# Fitting an antibody to the strands and helix of a DUF6894 protein

This site poses a mixed chemical problem. Greasy and aromatic side chains lie among charged and polar ones, across a helix, several strands and nearby loops. A binder has to cover the nonpolar surface without stranding polar groups that would otherwise pair with water.

The target is a DUF6894 domain-containing protein from Sphingomonas, possibly a single domain of it: MPIYYFEIADANPAIPCVGENLPSLAAARCFALKYAGLLIRDQGEVFWGGEEWVMTVSDVNHLTMFTIMICSTDAPATLNLKMLI

The starting design is an antibody Fv: VH: EVQLQESGPSLVKPSQTLSLTCSVTGDSVTSNDWSWIRKFPGNKLEYMGYIDVDGSTYYHPSLKSRISITRDTSKNQYYLQLNSVTTEDTATYYCASNGGSVWGAGTTVTVSS VL: DIVLTQSPATLSVTPGDSVSLSCRASQSVILNLHWYQQKSHESPRLLIKYADMLESGIPSRFSGSGSGTDFTLSINSVETEDFGMYFCQQGWIRPHTFGGGTKLEIK

Predicted starting complex, target first:
Amino acid sequence: MPIYYFEIADANPAIPCVGENLPSLAAARCFALKYAGLLIRDQGEVFWGGEEWVMTVSDVNHLTMFTIMICSTDAPATLNLKMLI
Amino acid sequence: EVQLQESGPSLVKPSQTLSLTCSVTGDSVTSNDWSWIRKFPGNKLEYMGYIDVDGSTYYHPSLKSRISITRDTSKNQYYLQLNSVTTEDTATYYCASNGGSVWGAGTTVTVSS
Amino acid sequence: DIVLTQSPATLSVTPGDSVSLSCRASQSVILNLHWYQQKSHESPRLLIKYADMLESGIPSRFSGSGSGTDFTLSINSVETEDFGMYFCQQGWIRPHTFGGGTKLEIK
Repeated sequence: MPIYYFEIADANPAIPCVGENLPSLAAARCFALKYAGLLIRDQGEVFWGGEEWVMTVSDVNHLTMFTIMICSTDAPATLNLKMLI
Repeated sequence: EVQLQESGPSLVKPSQTLSLTCSVTGDSVTSNDWSWIRKFPGNKLEYMGYIDVDGSTYYHPSLKSRISITRDTSKNQYYLQLNSVTTEDTATYYCASNGGSVWGAGTTVTVSS
Repeated sequence: DIVLTQSPATLSVTPGDSVSLSCRASQSVILNLHWYQQKSHESPRLLIKYADMLESGIPSRFSGSGSGTDFTLSINSVETEDFGMYFCQQGWIRPHTFGGGTKLEIK
């Protein structure tokens, strides 16, 4: 089974790279979503305190296969409240 | 189908070097991360370290000064070398894929004078 | 080092019982917690990876749950082939560590 690597960009504190043997790229996509969901659940306050959250998935040769990016954007209503307060 | 088999001595004297070989079939030694794990008397398991697809190695801190994990792509093997052994190194040694899906049968090594 | 504490140390059951084995980590391992079975004179066998992902070829009576620090391996209706040692292992922080094990034995 091919190995895939799962890396989180610019995490503070740093998150170790995870390597997993999976039978296909489709399986790697499913694992990536599950892993991302659990990291965000356990790191929920860090997510809202930071900018964007990027996971990069690569193969045995470190060729990027895909990325997952999760970010949030404040709406004008909340930006105006922050500015007034 | 990936298979792993350990080979090496079953008896090593204190202060000597323990050298073990893991023969890999059904996969390339450069296409995966490969680990060494040992089980002490009393059923305690220790993750000794691994070698990754780039040939970089990662070792348990307590072993760092005396452990070496290497590989040979032409023979499709990877190796454990443990220097300056003591009786506390008596254990069953396993090679395994780093994800733990495939294990060798294990080889028991006794360190005794 | 992350210490994994398994409980109970020994669990005596009758075939057909349903059981749960506990693994507690000294700090969060997120989901990077794996379960192994080792029977007498055999190599360890991966059962569950990443807390709840059943390994291919493992019977569906095995399941895993938990995240962070508290993890459980469940066996629904224990069979005679299930008796042996069970270990948890974390791969989150180096050095990767194993729990002390739970012995599942016939009552």

Heavy and light chains are each numbered sequentially. All structures are models, and binding effects are predicted by evaluating those models, without measurement. Each round edits the baseline, the best design so far.

## The heavy chain and the target's strands

Problem: Heavy Asn32 hydrogen-bonds to target Asn21, while heavy Asp33 touches target Ile3 and hydrogen-bonds to Tyr5. What do heavy Asn32Leu and Asp33Asn do?

Solution: Predicted binding is unchanged, so the baseline stays. Neither new residue holds a steady contact, but the pose shifts and light Ser28 reaches target Asp42, which may compensate.

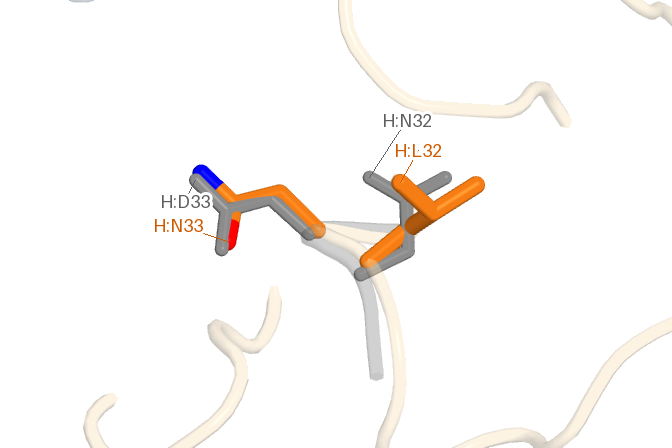
Heavy Asn32Leu and Asp33Asn, with no target residue near enough to draw; close-ups show old side chains in gray, new ones in orange and target residues in blue. Each close-up shows one of several predicted models, with close polar atoms joined by dashes; the text counts only contacts that most of the models share.

Problem: Heavy Val53 rests against target Tyr5 and Val60. How does Val53Glu fare alongside heavy Asn32Tyr, which replaces the partner of target Asn21?

Solution: The predicted effect is neutral, and neither edit is kept. Both positions lose their contacts, and heavy Asp54 leaves target His62, suggesting that these interactions are replaceable.

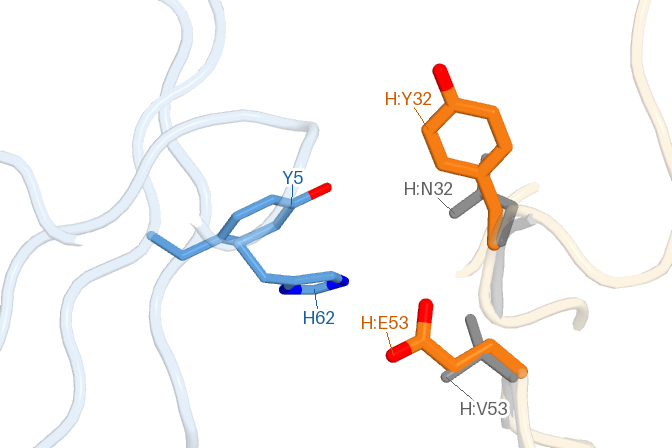
Heavy Val53Glu and Asn32Tyr near target Tyr5 and His62.

Problem: What about heavy Val53Pro, again at target Tyr5 and Val60, with light Ile93Val, where the isoleucine has no steady contact?

Solution: Affinity is expected to stay about level, leaving the baseline in place. Proline covers the same nonpolar spot as valine, and light Val93 remains unengaged.

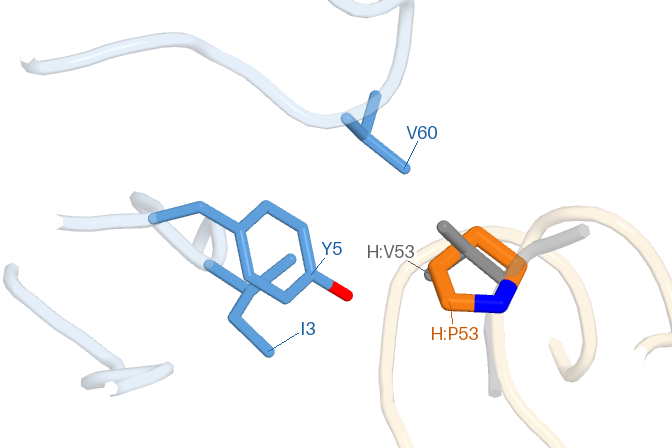
Heavy Val53Pro with target Ile3, Tyr5 and Val60.

Problem: Heavy Asp33 meets target Ile3 and Tyr5. What happens with Asp33Phe alone?

Solution: Predicted binding is again unchanged, and aspartate stays. The ring contacts both residues but cannot hydrogen-bond to the tyrosine, plausibly an even trade.

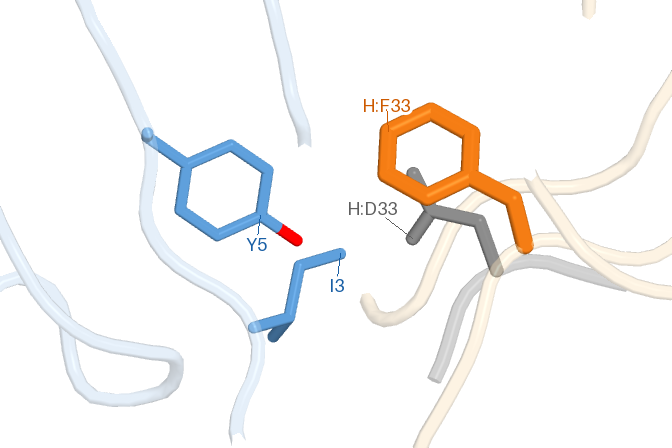
Heavy Asp33Phe with target Ile3 and Tyr5.

## The light chain between strand and helix

Problem: Light Tyr50 touches target Val18, Glu20 and Phe31, and hydrogen-bonds to Glu20. What follows from Tyr50Glu?

Solution: The predicted effect is negligible, and the edit is dropped. Glutamate still touches target Glu20 and Phe31, but brings like charges together, and the salt bridge from light Lys49 to Glu20 disappears. The contacts do not readily explain this tolerance.

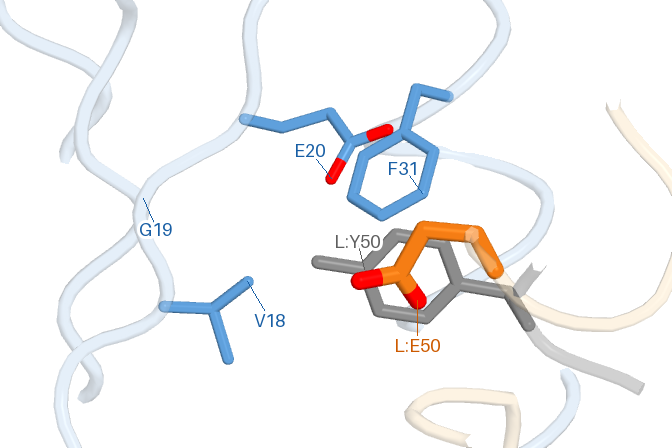
Light Tyr50Glu with target Val18, Gly19, Glu20 and Phe31.

Problem: Light Asn32 only grazes target Val18. What does Asn32Phe change?

Solution: Predicted binding is improved, and this becomes the baseline. The pose shifts, and the ring settles against target Pro16, Val18 and Tyr35. It probably fills a hydrophobic space that the small, polar asparagine leaves open.

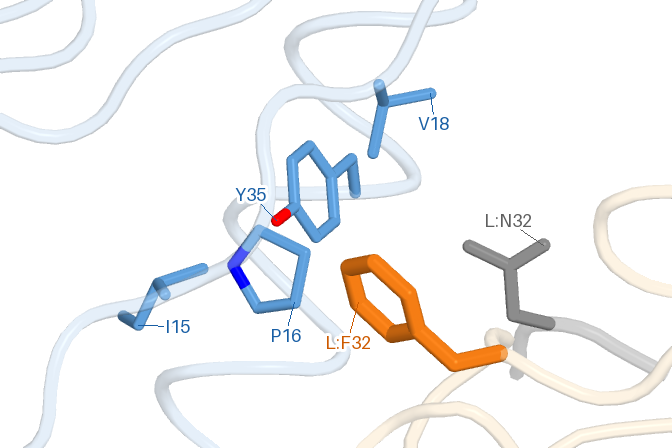
Light Asn32Phe with target Ile15, Pro16, Val18 and Tyr35.

Problem: Light Leu31 lies against target Tyr35 and Leu38, and light Tyr50 now against target Val18. How do Leu31Tyr and Tyr50Gly fare together?

Solution: The pair is expected to reduce affinity sharply and is discarded. In a shifted pose, light Tyr31 adds target Phe31 and Lys34 to its contacts, while Gly50 merely brushes Lys34. Removing a whole ring may leave a gap, though the tyrosine could also be responsible.

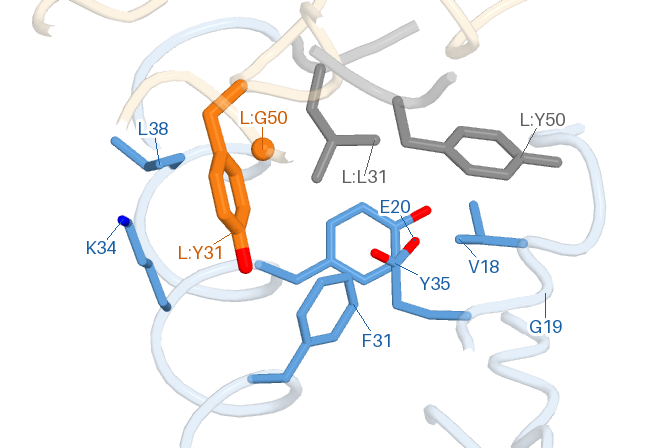
Light Leu31Tyr and Tyr50Gly amid target Val18, Glu20, Phe31, Lys34, Tyr35 and Leu38.

Problem: Light Ile30 touches target Tyr35, Leu38, Leu39 and Asp42, and light Met53 touches target Glu20. What comes of Ile30Val with Met53Gln?

Solution: Predicted binding holds steady, as does the baseline. The pose moves and glutamine finds no lasting partner. Valine loses Asp42 but keeps the hydrophobic contacts, which may be enough here.

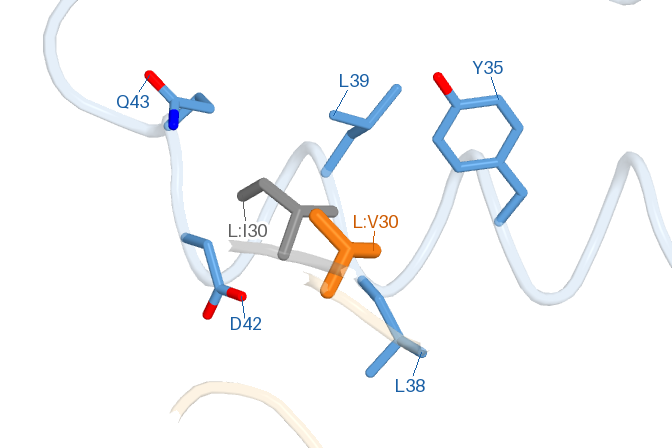
Light Ile30Val with target Tyr35, Leu38, Leu39, Asp42 and Gln43.

## The target's helix and the light chain's third loop

Problem: Light Leu31 sits on target Tyr35 and Leu38, while light Ile93 has no steady partner. What do Leu31Phe and Ile93Tyr bring?

Solution: The predicted effect is positive, and both edits join the baseline. Phenylalanine extends along the target's helix to Phe31 and Lys34, and light Tyr93 just reaches target Gln43. Broader coverage of the helix may help, but the two contributions cannot be separated.

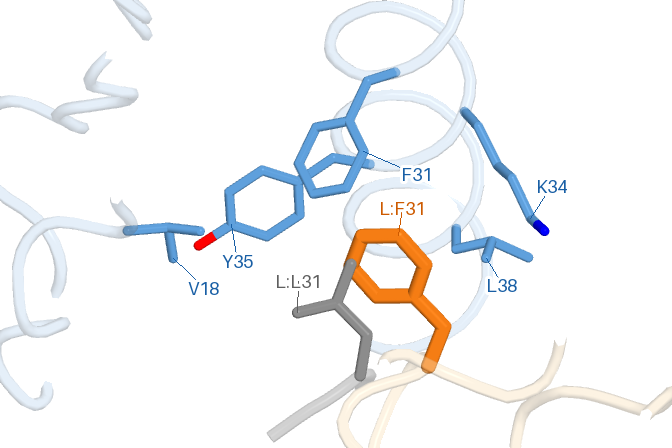
Light Leu31Phe with target Val18, Phe31, Lys34, Tyr35 and Leu38.

Problem: Light Phe32 contacts target Val18 and Tyr35, and light Arg94 skims target Pro16. What is the effect of Phe32Glu with Arg94Met?

Solution: Predicted binding is greatly reduced, so the baseline stands. Glutamate hardly reaches Val18, and methionine makes no steady contact. A charge probably suits this hydrophobic space poorly, consistent with the earlier gain from phenylalanine, though losing arginine may contribute.

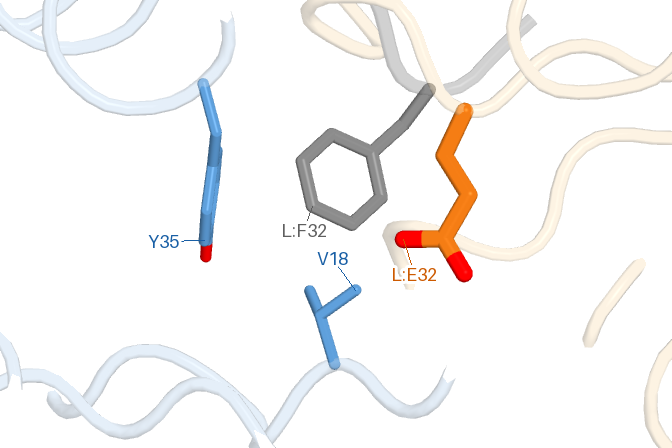
Light Phe32Glu with target Val18 and Tyr35.

Problem: Light Phe31 spans target Phe31, Lys34, Tyr35 and Leu38, and light Met53 now touches target Phe31. How do Phe31Leu and Met53Glu perform?

Solution: They are expected to reduce affinity and are not kept. Leucine reaches the same residues, but glutamate has no stable partner, and light Lys49 loses its salt bridge to target Glu20. Either the smaller side chain or the added charge could account for the drop.

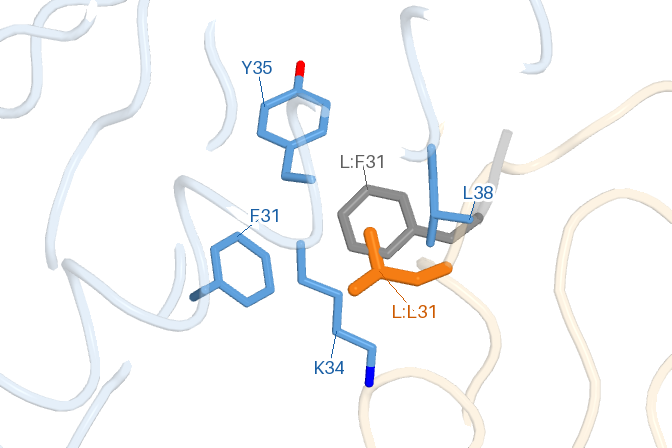
Light Phe31Leu with target Phe31, Lys34, Tyr35 and Leu38.

Problem: Light Ile30 currently meets target Leu38, Leu39 and Asp42, and light Arg94 still skims target Pro16. What happens with Ile30Val and Arg94Gly?

Solution: The predicted effect is strongly negative, and both are set aside. Valine loses Asp42, and glycine has no steady contact. Since valine is tolerated in an earlier pairing, glycine may be loosening the loop, although the contacts cannot establish that.

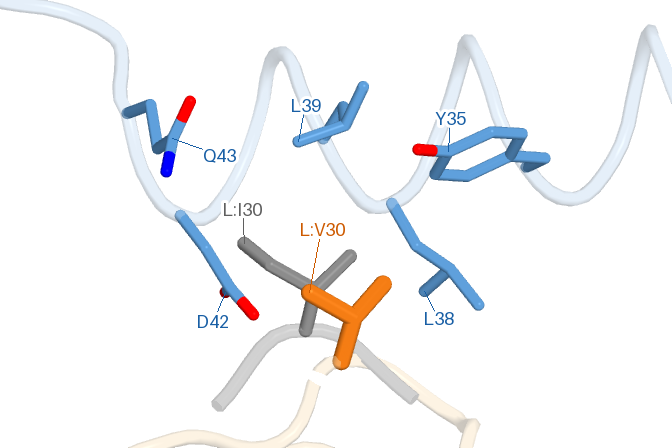
Light Ile30Val with target Tyr35, Leu38, Leu39, Asp42 and Gln43.

Problem: Light Phe31 covers the target's helix from Phe31 to Leu38, and light Tyr50 touches target Val18, Glu20 and Phe31. What do Phe31Gln and Tyr50Phe do?

Solution: Predicted binding falls steeply, so the baseline remains. Glutamine retains only target Leu38, and light Phe50 loses target Val18. Uncovering the helix seems a likely cost, but the missing tyrosine hydroxyl could matter too.

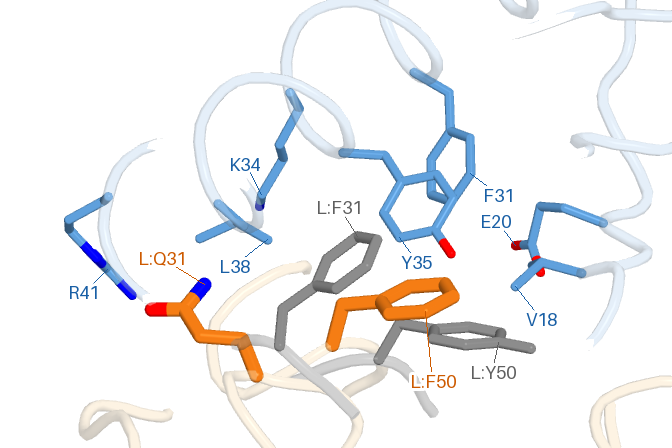
Light Phe31Gln and Tyr50Phe amid target Val18, Glu20, Phe31, Lys34, Tyr35 and Leu38.

Problem: Heavy Asp33 now lacks a steady contact, and light Trp92 touches target Ile15, Tyr35 and Leu39. How does heavy Asp33Ile fare with light Trp92Phe?

Solution: The pair is expected to enhance affinity greatly and becomes the baseline. Isoleucine meets target Ile3, and heavy Asp52 gains a hydrogen bond to target Tyr5. Light Phe92 keeps target Ile15 and Tyr35 while trading Leu39 for Pro16 and Val18. The smaller ring may fit better, and isoleucine suits its nonpolar neighbor, but neither edit is tested alone.

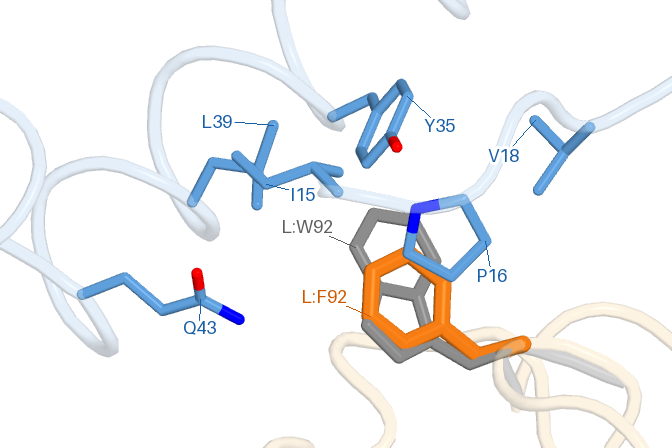
Light Trp92Phe with target Ile15, Pro16, Val18, Tyr35, Leu39 and Gln43.

Problem: Light Phe31 still spans the target's helix, and light Arg94 now hydrogen-bonds to the backbone of target Cys17. What results from Phe31Leu with Arg94Asn?

Solution: Predicted binding is essentially unchanged, and the baseline is retained. Leucine holds target Phe31, Lys34 and Tyr35, while asparagine loses the backbone bond. Apparently neither the ring nor the arginine is indispensable in this design.

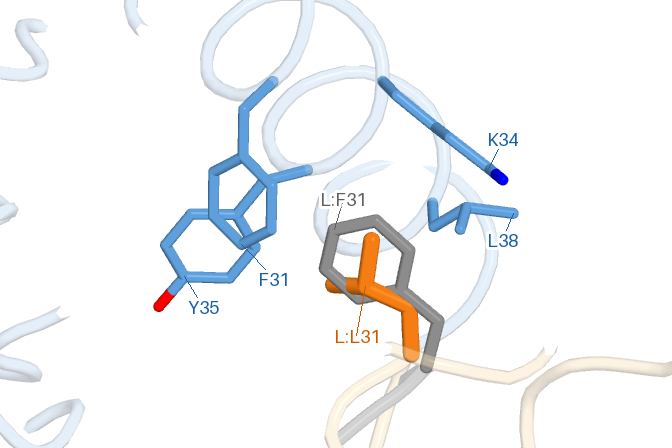
Light Phe31Leu with target Phe31, Lys34, Tyr35 and Leu38.

## What this target wants

The best design carries heavy Asp33Ile and light Leu31Phe, Asn32Phe, Trp92Phe and Ile93Tyr. Its modelled interface is confident, and its predicted binding is far better than at the start.

Its sequence is: VH: EVQLQESGPSLVKPSQTLSLTCSVTGDSVTSNIWSWIRKFPGNKLEYMGYIDVDGSTYYHPSLKSRISITRDTSKNQYYLQLNSVTTEDTATYYCASNGGSVWGAGTTVTVSS VL: DIVLTQSPATLSVTPGDSVSLSCRASQSVIFFLHWYQQKSHESPRLLIKYADMLESGIPSRFSGSGSGTDFTLSINSVETEDFGMYFCQQGFYRPHTFGGGTKLEIK

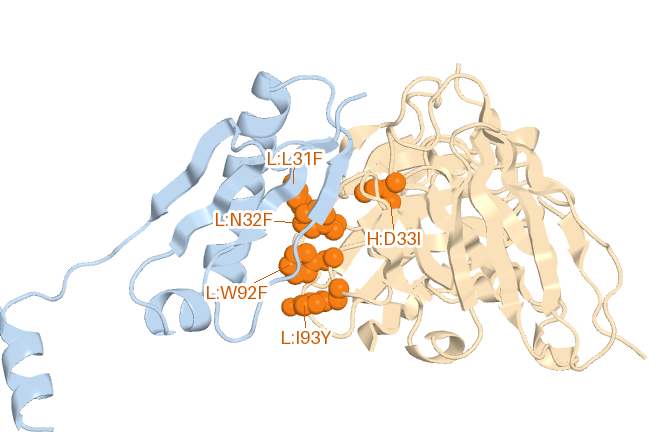
The final complex, with the target pale blue, the binder pale orange and side chains that differ from the start as orange spheres.

The predictions favor a hydrophobic center supplied by the light chain. The clearest evidence is for phenylalanine at light 32, against target Val18 and Tyr35. Light 31 suits phenylalanine, or in some settings leucine, along the helix, with an aliphatic residue beside it at light 30. Phenylalanine at light 92, facing target Ile15 and Pro16, is favored together with isoleucine at heavy 33, facing target Ile3.

Polar contacts surround this center in the model. Light Tyr50, Asp52, Ser28 and Tyr93 pair with target Glu20, Lys34, Asp42 and Gln43, respectively, while heavy Asp52 and Asn98 reach target Tyr5 and Asn21. Heavy 32 and 53 appear permissive.

The predictions disfavor designs with glutamine at light 31, glutamate at light 32 or 53, or glycine at light 50 or 94. Each warning comes from a paired edit, but together they suggest keeping the nonpolar center covered and being wary of stripping side chains from the loops around it.